# Side-chain changes in a minibinder against UniProt Q56419

The target was the protein with UniProt accession Q56419.

Target sequence: MEGRTLEEVQEEVFKRHGVLVPKKELEDLAKALEEAGLLLTEKVEARLKEEEEKLKRERPMRLAGLSYPEGEREARAFLEAFRASYPGEGEEARVLLMPHLEPSRVPEVYGAALAALEKTPPPERIYLVGVAHRPLKEKAAALPVPFQTPFGPALPDLPALQALDALLPFELFNTPLAFREEHSLELPLFFLKGRFPEARVLPLLVARRSPELGEALKVVLRDFPGLLVLAVDLSHVGPRFGDTPLTRTLAEEARRRDLGFLERLAEGEPEAALAFLGANPTRIDGVEVVASLLPLLRERKGKVLAHRLDLEAPTLSAVGAGTLVL

Starting binder: SMEEKIRELAEKLAKLAQELAELAAQGEDPEELEKKMEEFIKVVLELYELTKEMNNPEAEYWLEMTIELVWQFLEAFREGNVEDAVELLMYIAEAAEMLAEALS

The two are predicted to dock like this:
């Protein structure tokens, strides 16, 4: 469940594509702001500063009880149910591409990731690379603190993170608040920590293409071997994303674009995958991550294990999700 | 040019987001707030309609970030979550400024 009602989603689509702003909503906002008083901006700034200081020590769960169970036993059962939703066998991954979309919407895609992890020797560390959904001060960032999970804290690999920071032309530990609500790390981490409870983590976000990050990670991975995880979604189509309403033809096109992209990555040809998208315009969530990590993806062949274009009939929109092992 | 129009709208949007946050901090003029909100939404809609004309990956990134943040702001607004709405306006202003810079 996405945490929104059908009516709420429909109203949002109307607001984004309507020519008028509903007067009641403007009046409700004005009333709420008036009741809050003169210090609201300072209050928000103080709260953000306090939260930033807390994030320098740990990153708490934000989606427990919403996207996955809070209790460890229930979380364990949740993982098993997701694995069962994918009837296939996995393959060993040195690089895993997996989604960060709400797990209940694409259960077999997460199940395929779990199947790959079953075939993968437990790594000493996981390089978890997500997509920033808030502005970063730099092209990429990390947060070198424990991330809480139902399976216990995912501990940071501080030596590897420090080595990475030293190789970059910008400070890597630059935007703690961007991690506060970042589901592109939290959702995949739940699955990864559940399968590899002893692995340390490098929690990384990419905002914009950073060739420097890919070159630095290639060096760091040589000295600090581990599993590389690209936690990215695929096509974003329809009115929720500033596009025309989804049709059968557009959905088929989005599916073909997602699979064409993934298949070229599986051939070890990441530049060709990016060029394919330029010839077939689409909004793909993971483009900046792939474009940053080219040195780690070149000539690495693998297999697409799963794909779904998740249809949101009420919003006439869709999001693609896939699982790729390299 | 189309990119120049988008840059000007992005700069205007950043200014409006900052003004809305400041009006919220004052909390004394609901009619002015409503007027600014209507202007803000109009600029967002104009910017959205022009997005299909861009051929600049950096600008496309910041535009997509801006639009997504506006969507989240409208959610917070609808739920009466005033502190989150103000925080999102601050992020919107930052993203719109970066969009304008990408088109300079």
């Amino acid at each position: 469940m996405e945490g929104r009602t059908l009516e709420e989603v429909q109203e949002e689509v109307f607001k984004r594509h309507g020519v008028l702003v509903p007067k009641k909503e403007l009046e409700d906002l004005a009333k709420a702001l008036e009741e809050a008083g003169l210090l609201l901006t300072e209050k928000v700034e103080a709260r953000l500063k306090e939260e930033e200081e807390k994030l320098k020590r740990e990153r708490p769960m934000r989606l427990a009880g919403l996207s996955y169970p809070e209790g460890e036993r229930e979380a364990r059962a949740f993982l098993e149910a997701f694995r069962a939703s994918y009837p296939g066998e996995g393959e060993e991954a040195r690089v895993l591409l997996m989604p960060h979309l709400e797990p209940s919407r694409v259960p077999e895609v997460y199940g395929a990731a779990l199947a790959a992890l079953e075939k993968t020797p437990p790594p000493e560390r996981i390089y978890l690379v997500g997509v920033a959904h808030r502005p970063l001060k730099e092209k990429a960032a990390a947060l070198p603190v424990p991330f809480q999970t139902p399976f216990g804290p995912a501990l940071p690999d501080l030596p590897a993170l420090q080595a990475l920071d030293a190789l970059l032309p910008f400070e890597l530990f630059n935007t703690p608040l961007a991690f506060r609500e970042e589901h592109s790390l939290e959702l995949p981490l739940f699955f990864l920590k559940g399968r590899f409870p002893e692995a340390r983590v490098l929690p990384l976000l990419v905002a914009r293409r950073s060739p420097e990050l890919g070159e630095a990670l290639k060096v760091v991975l040589r000295d600090f071997p581990g599993l590389l995880v690209l936690a990215v979604d695929l096509s974003h189509v329809g009115p929720r994303f500033g596009d025309t309403p989804l049709t059968r033809t557009l959905a088929e096109e989005a599916r073909r674009r997602d699979l064409g992209f993934l298949e070229r990555l599986a051939e070890g040809e990441p530049e060709a995958a990016l060029a394919f998208l330029g010839a077939n315009p689409t909004r793909i969530d993971g483009v900046e991550v792939v474009a940053s990590l080219l040195p780690l993806l070149r000539e690495r062949k693998g297999k697409v294990l799963a794909h779904r274009l998740d249809l949101e009939a009420p919003t006439l929109s869709a999001v693609g999700a896939g699982t790729l092992v390299l | 040019s189309m990119e120049e129009k988008i840059r000007e709208l992005a700069e205007k949007l950043a200014k409006l987001a900052q003004e809305l946050a400041e009006l919220a901090a004052q909390g004394e003029d609901p009619e002015e707030l409503e007027k600014k909100m209507e202007e803000f939404i109009k600029v967002v809609l104009e910017l959205y309609e022009l997005t299909k004309e861009m051929n600049n990956p950096e600008a496309e990134y910041w535009l997509e970030m801006t639009i997504e943040l506006v969507w989240q702001f409208l959610e917070a607004f609808r739920e009466g979550n005033v502190e989150d709405a103000v925080e999102l306006l601050m992020y919107i202003a930052e993203a719109a400024e970066m969009l304008a810079e990408a088109l300079s």

All structures and outcomes here were computed, and none was confirmed by experiment.

## Helix 3 and its surroundings

The first variant was Q26D+E60D+E64Q. Loop residue Gln26 had grazed target Gly37 and Leu38, while on helix 3, Glu60 had no steady partner and Glu64 formed a salt bridge with target Arg283. Upon these changes, the complex was predicted to form about as readily, so the starting design remained the incumbent. The pose shifted, Asp26 made no lasting contact, and Asp60 took over the bridge while Gln64 still lay against Arg283. One charge pair had probably just replaced another.

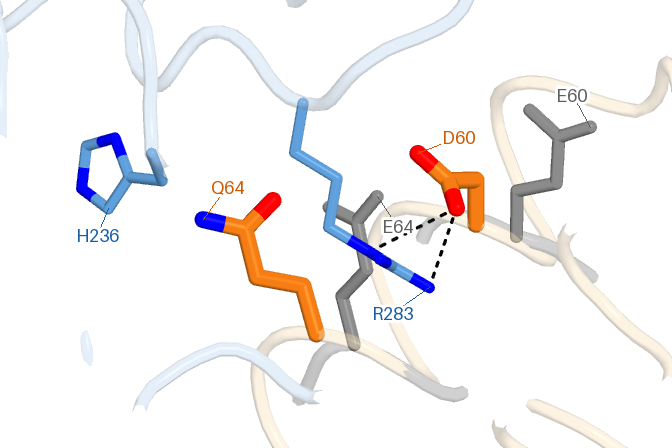
E64Q and E60D near target His236 and Arg283, with old side chains gray, new ones orange and target residues blue. Here and below, any dashes link polar atoms that lie close in one sampled model; the discussion ignores those that don't recur across predictions.

In A25S+K42R+E75D+L88K, the best-connected original residue was the binder's Ala25, which met target Thr41 and formed backbone hydrogen bonds with Leu38 and Leu39. Leu88 had brushed target Arg134, and Lys42 and Glu75 had no regular contacts. Once these changes were introduced, the modelled interaction weakened, and they were dropped. No reliable pose emerged, so contacts could not show which change was responsible.

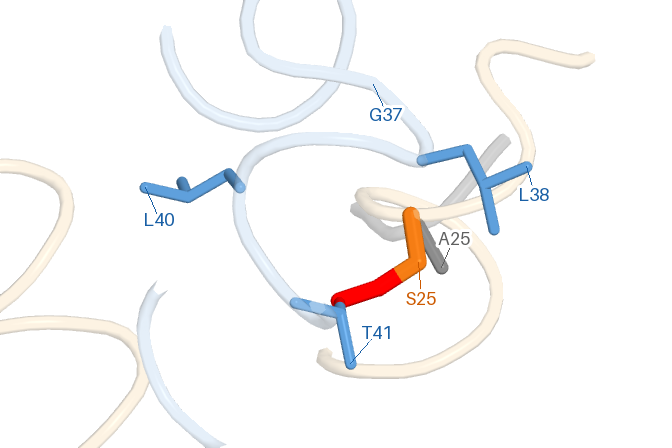
A25S with target Gly37, Leu38, Leu40 and Thr41.

K36E+K42R+Q72E replaced two unengaged lysines on helix 2 and a helix 3 glutamine that hydrogen-bonded to target Arg134. With these changes, the binder was expected to bind more tightly, and it became the incumbent. Glu72 formed a salt bridge with Arg134, Arg42 lay against target Leu6 and Val9, and Glu36 stayed free. A carboxylate complements arginine's charge, and Arg42's long side chain can cover nonpolar surface, so either or both may have helped.

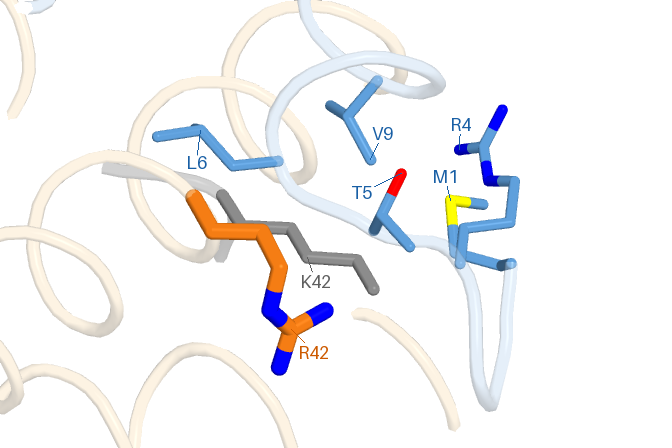
K42R with target Met1, Arg4, Thr5, Leu6 and Val9.

E68L altered a single helix 3 residue, which had rested against target Phe241. Upon this change, the complex was predicted to form far less readily, and Glu68 stayed. The variant could not be placed on the target with confidence. Leucine might seem a natural neighbour for phenylalanine, but this helix faced several target arginines and may have needed the negative charge.

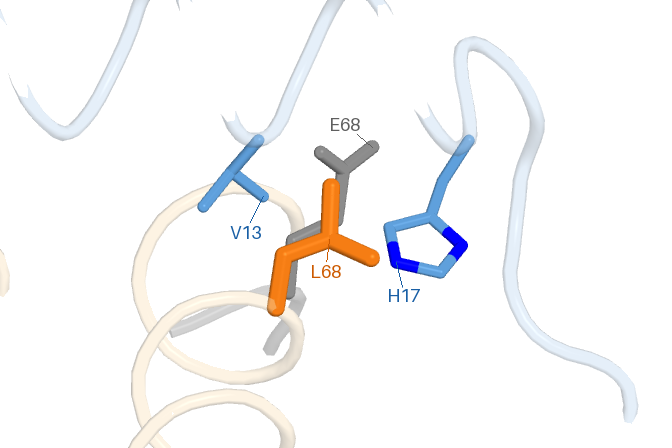
E68L with target Val13 and His17, the old binder overlaid on the new pose.

## Helix 2 and the loop after it

T51D+K52R+M54K reworked the loop after helix 2. Of the three original residues, only Thr51 had a steady contact, a hydrogen bond to the backbone of target Gly242. Once the changes were made, the computed interaction persisted essentially unaltered, and the incumbent stood. Asp51 only skimmed Gly242, Arg52 found no partner, and Lys54 grazed target Asp243, Ala279 and Pro281. The threonine's hydrogen bond appeared dispensable here.

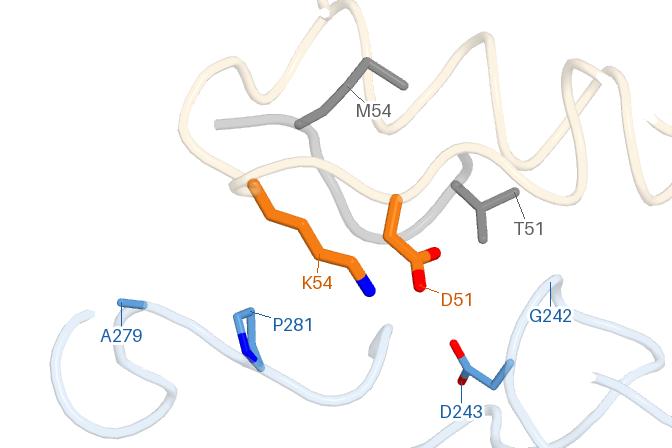
T51D and M54K with target Gly242, Asp243, Ala279 and Pro281, the old binder overlaid on the new pose.

I41V trimmed a helix 2 side chain that sat against target Val21 and Leu26. With valine, the binder was expected to bind about as tightly, and Ile41 was retained. Val41 kept both partners and also met target Leu6, suggesting that this hydrophobic patch accepted either branched residue.

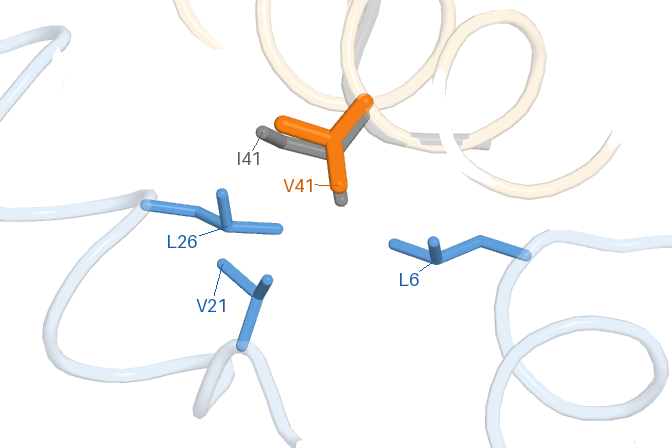
I41V with target Leu6, Val21 and Leu26.

L33I+E64Q changed the binder's Leu33, which touched target Ala30, Leu33 and Glu34, and its Glu64, which bridged to target Arg283. Upon these changes, the complex was predicted to form more readily, and both were carried forward. Ile33 kept target Ala30 and Glu34, while Gln64 lay along Arg283 without the charge pair. E64Q had earlier been part of a neutral variant, which hinted at a better fit for isoleucine, but neither change was isolated and the contacts did not explain the gain.

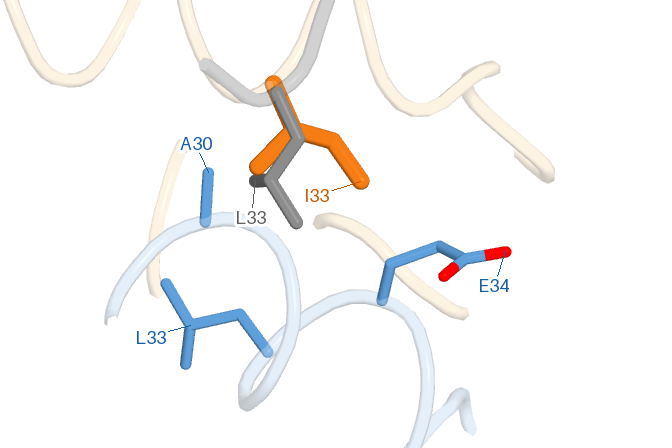
The binder's L33I with target Ala30, Leu33 and Glu34.

## The loops and the polar rim

E31D+E60D shortened two binder glutamates, neither in steady contact with the target. Once both were introduced, the modelled interaction stayed about the same, and neither was kept. Asp31 remained free, while Asp60 gained a salt bridge and a backbone hydrogen bond with target Arg283. The binder's Gln64 and Glu68 lost their contacts with that arginine, so the exchange probably cancelled out.

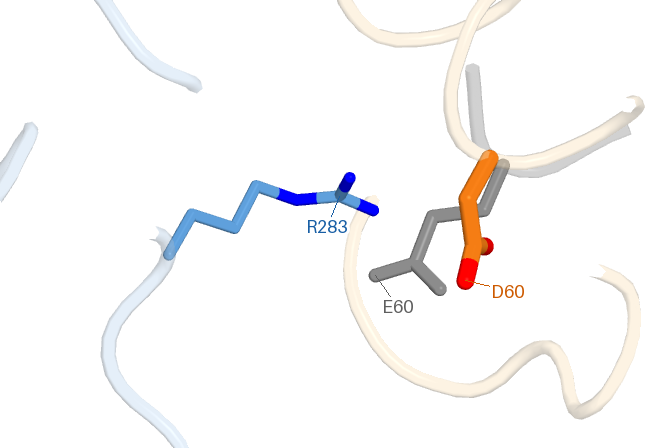
E60D with target Arg283.

E31D+K52R paired the same change at the unengaged Glu31 with one at Lys52, which by now formed a salt bridge with target Asp243. With this pair, the binder was expected to bind far less tightly, and the incumbent held. There was no dependable pose to inspect. Because E31D had just been tolerated, suspicion fell on arginine, whose broad head may not have fitted where lysine did. When K52R had been tolerated earlier, Lys52 had no steady contact to lose.

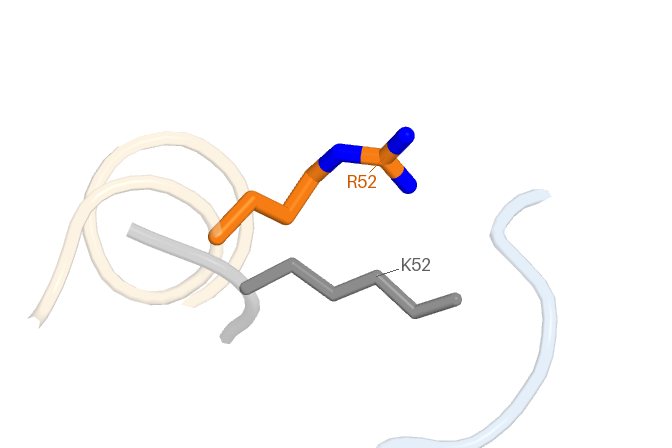
K52R, the old binder overlaid on the new pose, with no target residue near enough to draw.

T51D+E60D+E75D removed Thr51, which touched and hydrogen-bonded to target Gly242, and shortened two helix 3 glutamates that lacked regular partners. Upon these changes, the complex was predicted to form about as readily, leaving the incumbent in place. Asp51 and Asp60 had no stable contacts, but Asp75 formed a salt bridge with target Arg240. That bridge may have offset losses elsewhere, or simply added little, as is common for charge pairs exposed to water.

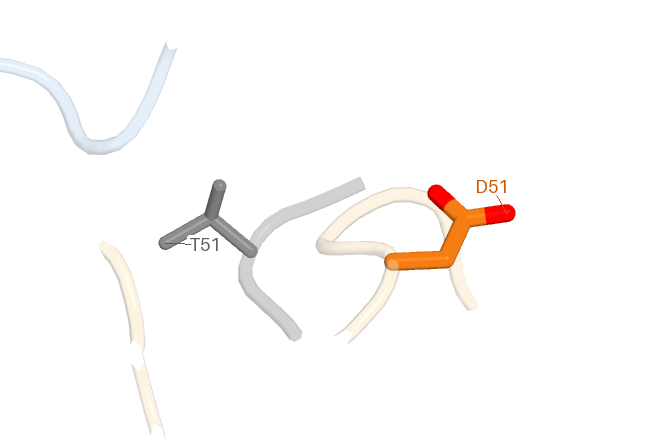
T51D, the old binder overlaid on the new pose, with no target residue within drawing range.

A25G+T51D involved two binder loops. Ala25 by now only brushed target Leu38, and Thr51 still bonded to target Gly242. Once these changes were introduced, the predicted interaction strengthened slightly, making this the incumbent. Neither new residue held a steady contact. Elsewhere, Glu49 gained a backbone hydrogen bond with target Arg16, and Lys52 traded its bridge to target Asp243 for a hydrogen bond to the Gly242 backbone. T51D had previously appeared only in neutral variants, so glycine's flexibility may have let the binder settle, though A25G was never tested alone.

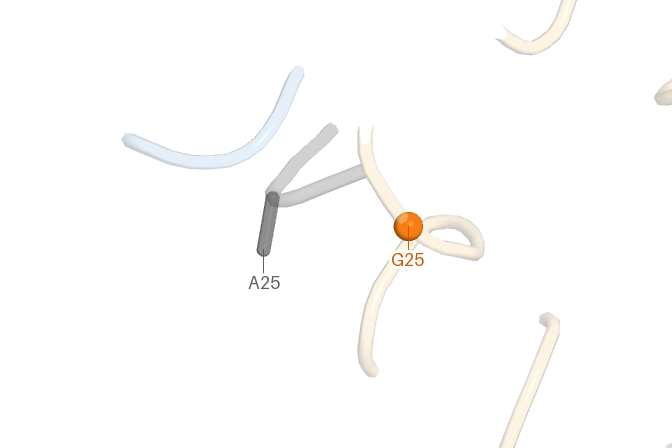
A25G, the old binder overlaid on the new pose, with no target residue close enough to show.

K52R+N55D replaced Lys52, now bonded to the backbone of target Gly242, and its unengaged loop neighbour Asn55. With these changes, the binder was expected to bind far less tightly, and both were discarded. It adopted a different pose in which neither new residue held onto the target. This again suggested that arginine was a poor substitute for an engaged Lys52, although the added charge of Asp55 could also have contributed.

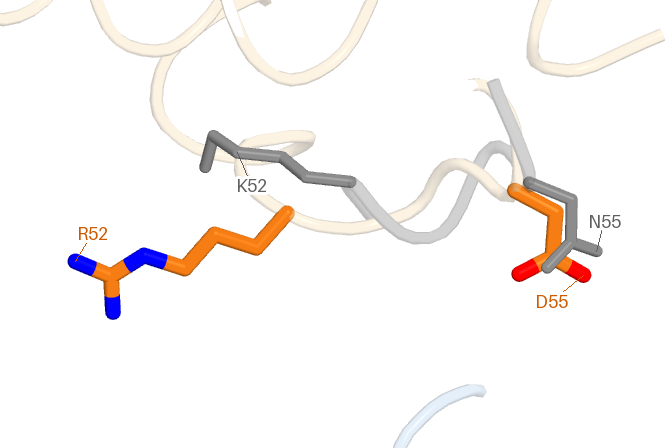
K52R and N55D, the old binder overlaid on the new pose, with no target residue near enough to draw.

## The faces of helices 2 and 4

E34K+M37L changed the binder's Glu34, which touched target Ala30 and sat near the like-charged Glu27, and its Met37, which rested on target Leu29. Upon these changes, the complex was predicted to form about as readily, and the incumbent remained. Lys34 formed a salt bridge with Glu27, and Leu37 met target Leu26, Leu29 and Ala30. These local gains may have been balanced by lost packing, including that of binder Phe77 on target Ala32 and binder Glu83 on target Leu40.

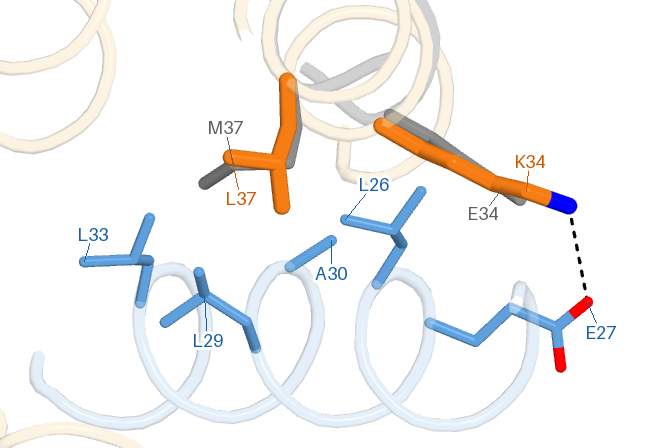
M37L and E34K with target Leu26, Glu27, Leu29, Ala30 and Leu33.

E60D+M98R altered Glu60, which grazed target Arg283, and Met98 on helix 4, which had no steady partner. Once both were introduced, the computed interaction was essentially unchanged, and neither was adopted. Asp60 touched target Thr282. Arg98 hydrogen-bonded to the backbone of target Leu136 but also approached target Arg208, where repulsion may have cancelled the benefit.

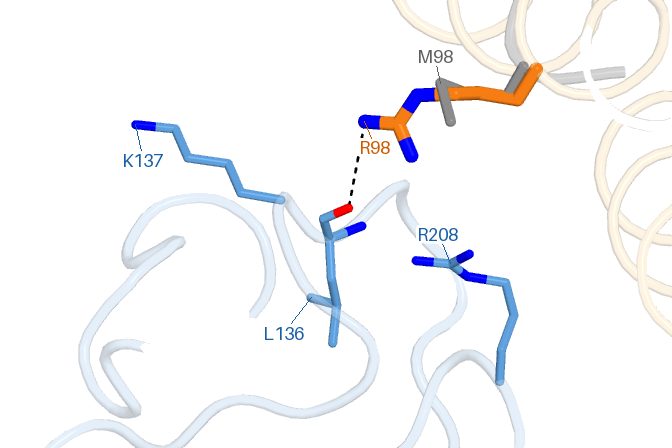
M98R with target Leu136, Lys137 and Arg208.

## The interface as a whole

The best design carried A25G+L33I+K36E+K42R+T51D+E64Q+Q72E. It was predicted to bind far better than the starting design, with a confidently modelled interface.

Final binder: SMEEKIRELAEKLAKLAQELAELAGQGEDPEEIEKEMEEFIRVVLELYELDKEMNNPEAEYWLQMTIELVWEFLEAFREGNVEDAVELLMYIAEAAEMLAEALS

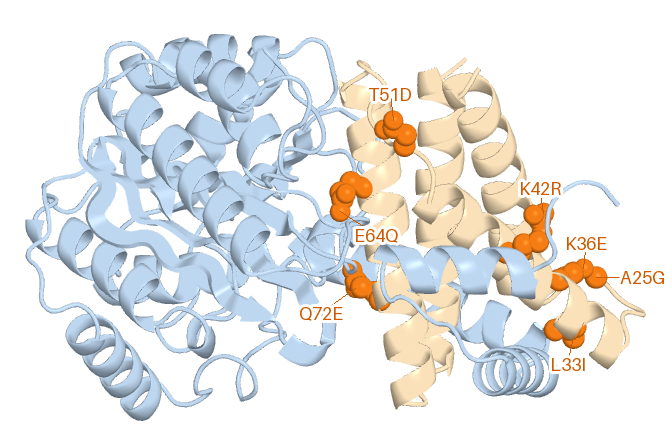
The whole final complex, with the target pale blue, the binder pale orange and side chains that differ from the start as orange spheres.

The predictions favored a largely hydrophobic face on helix 2: Ile33 on target Ala30, Met37 on target Leu29, and isoleucine or valine at 41 on target Val21 and Leu26. Arg42 extended that face to target Leu6, and Tyr48 reached target His17 and Pro239. In the loops, they favored lysine at 52 and, slightly, Gly25 together with Asp51.

On helices 3 and 4, the favored design met the target's basic residues with acids: Glu58 with Arg208, Glu72 with Arg134, Glu83 with Lys43 and Arg47, and Glu87 with Arg47 and Arg180. Neutral Gln64 sufficed beside target Arg283. The binder's bulky Trp62, Met65 and Tyr91 covered target Pro135, and Trp71 lay on target Arg240, although these four were never varied.

The predictions argued most clearly against leucine in place of Glu68 and, less directly, against arginine at 52 once the lysine had engaged the target. The combination A25S+K42R+E75D+L88K was also disfavored, and variants adding salt bridges from binder positions 34, 60 or 75 brought no net predicted gain.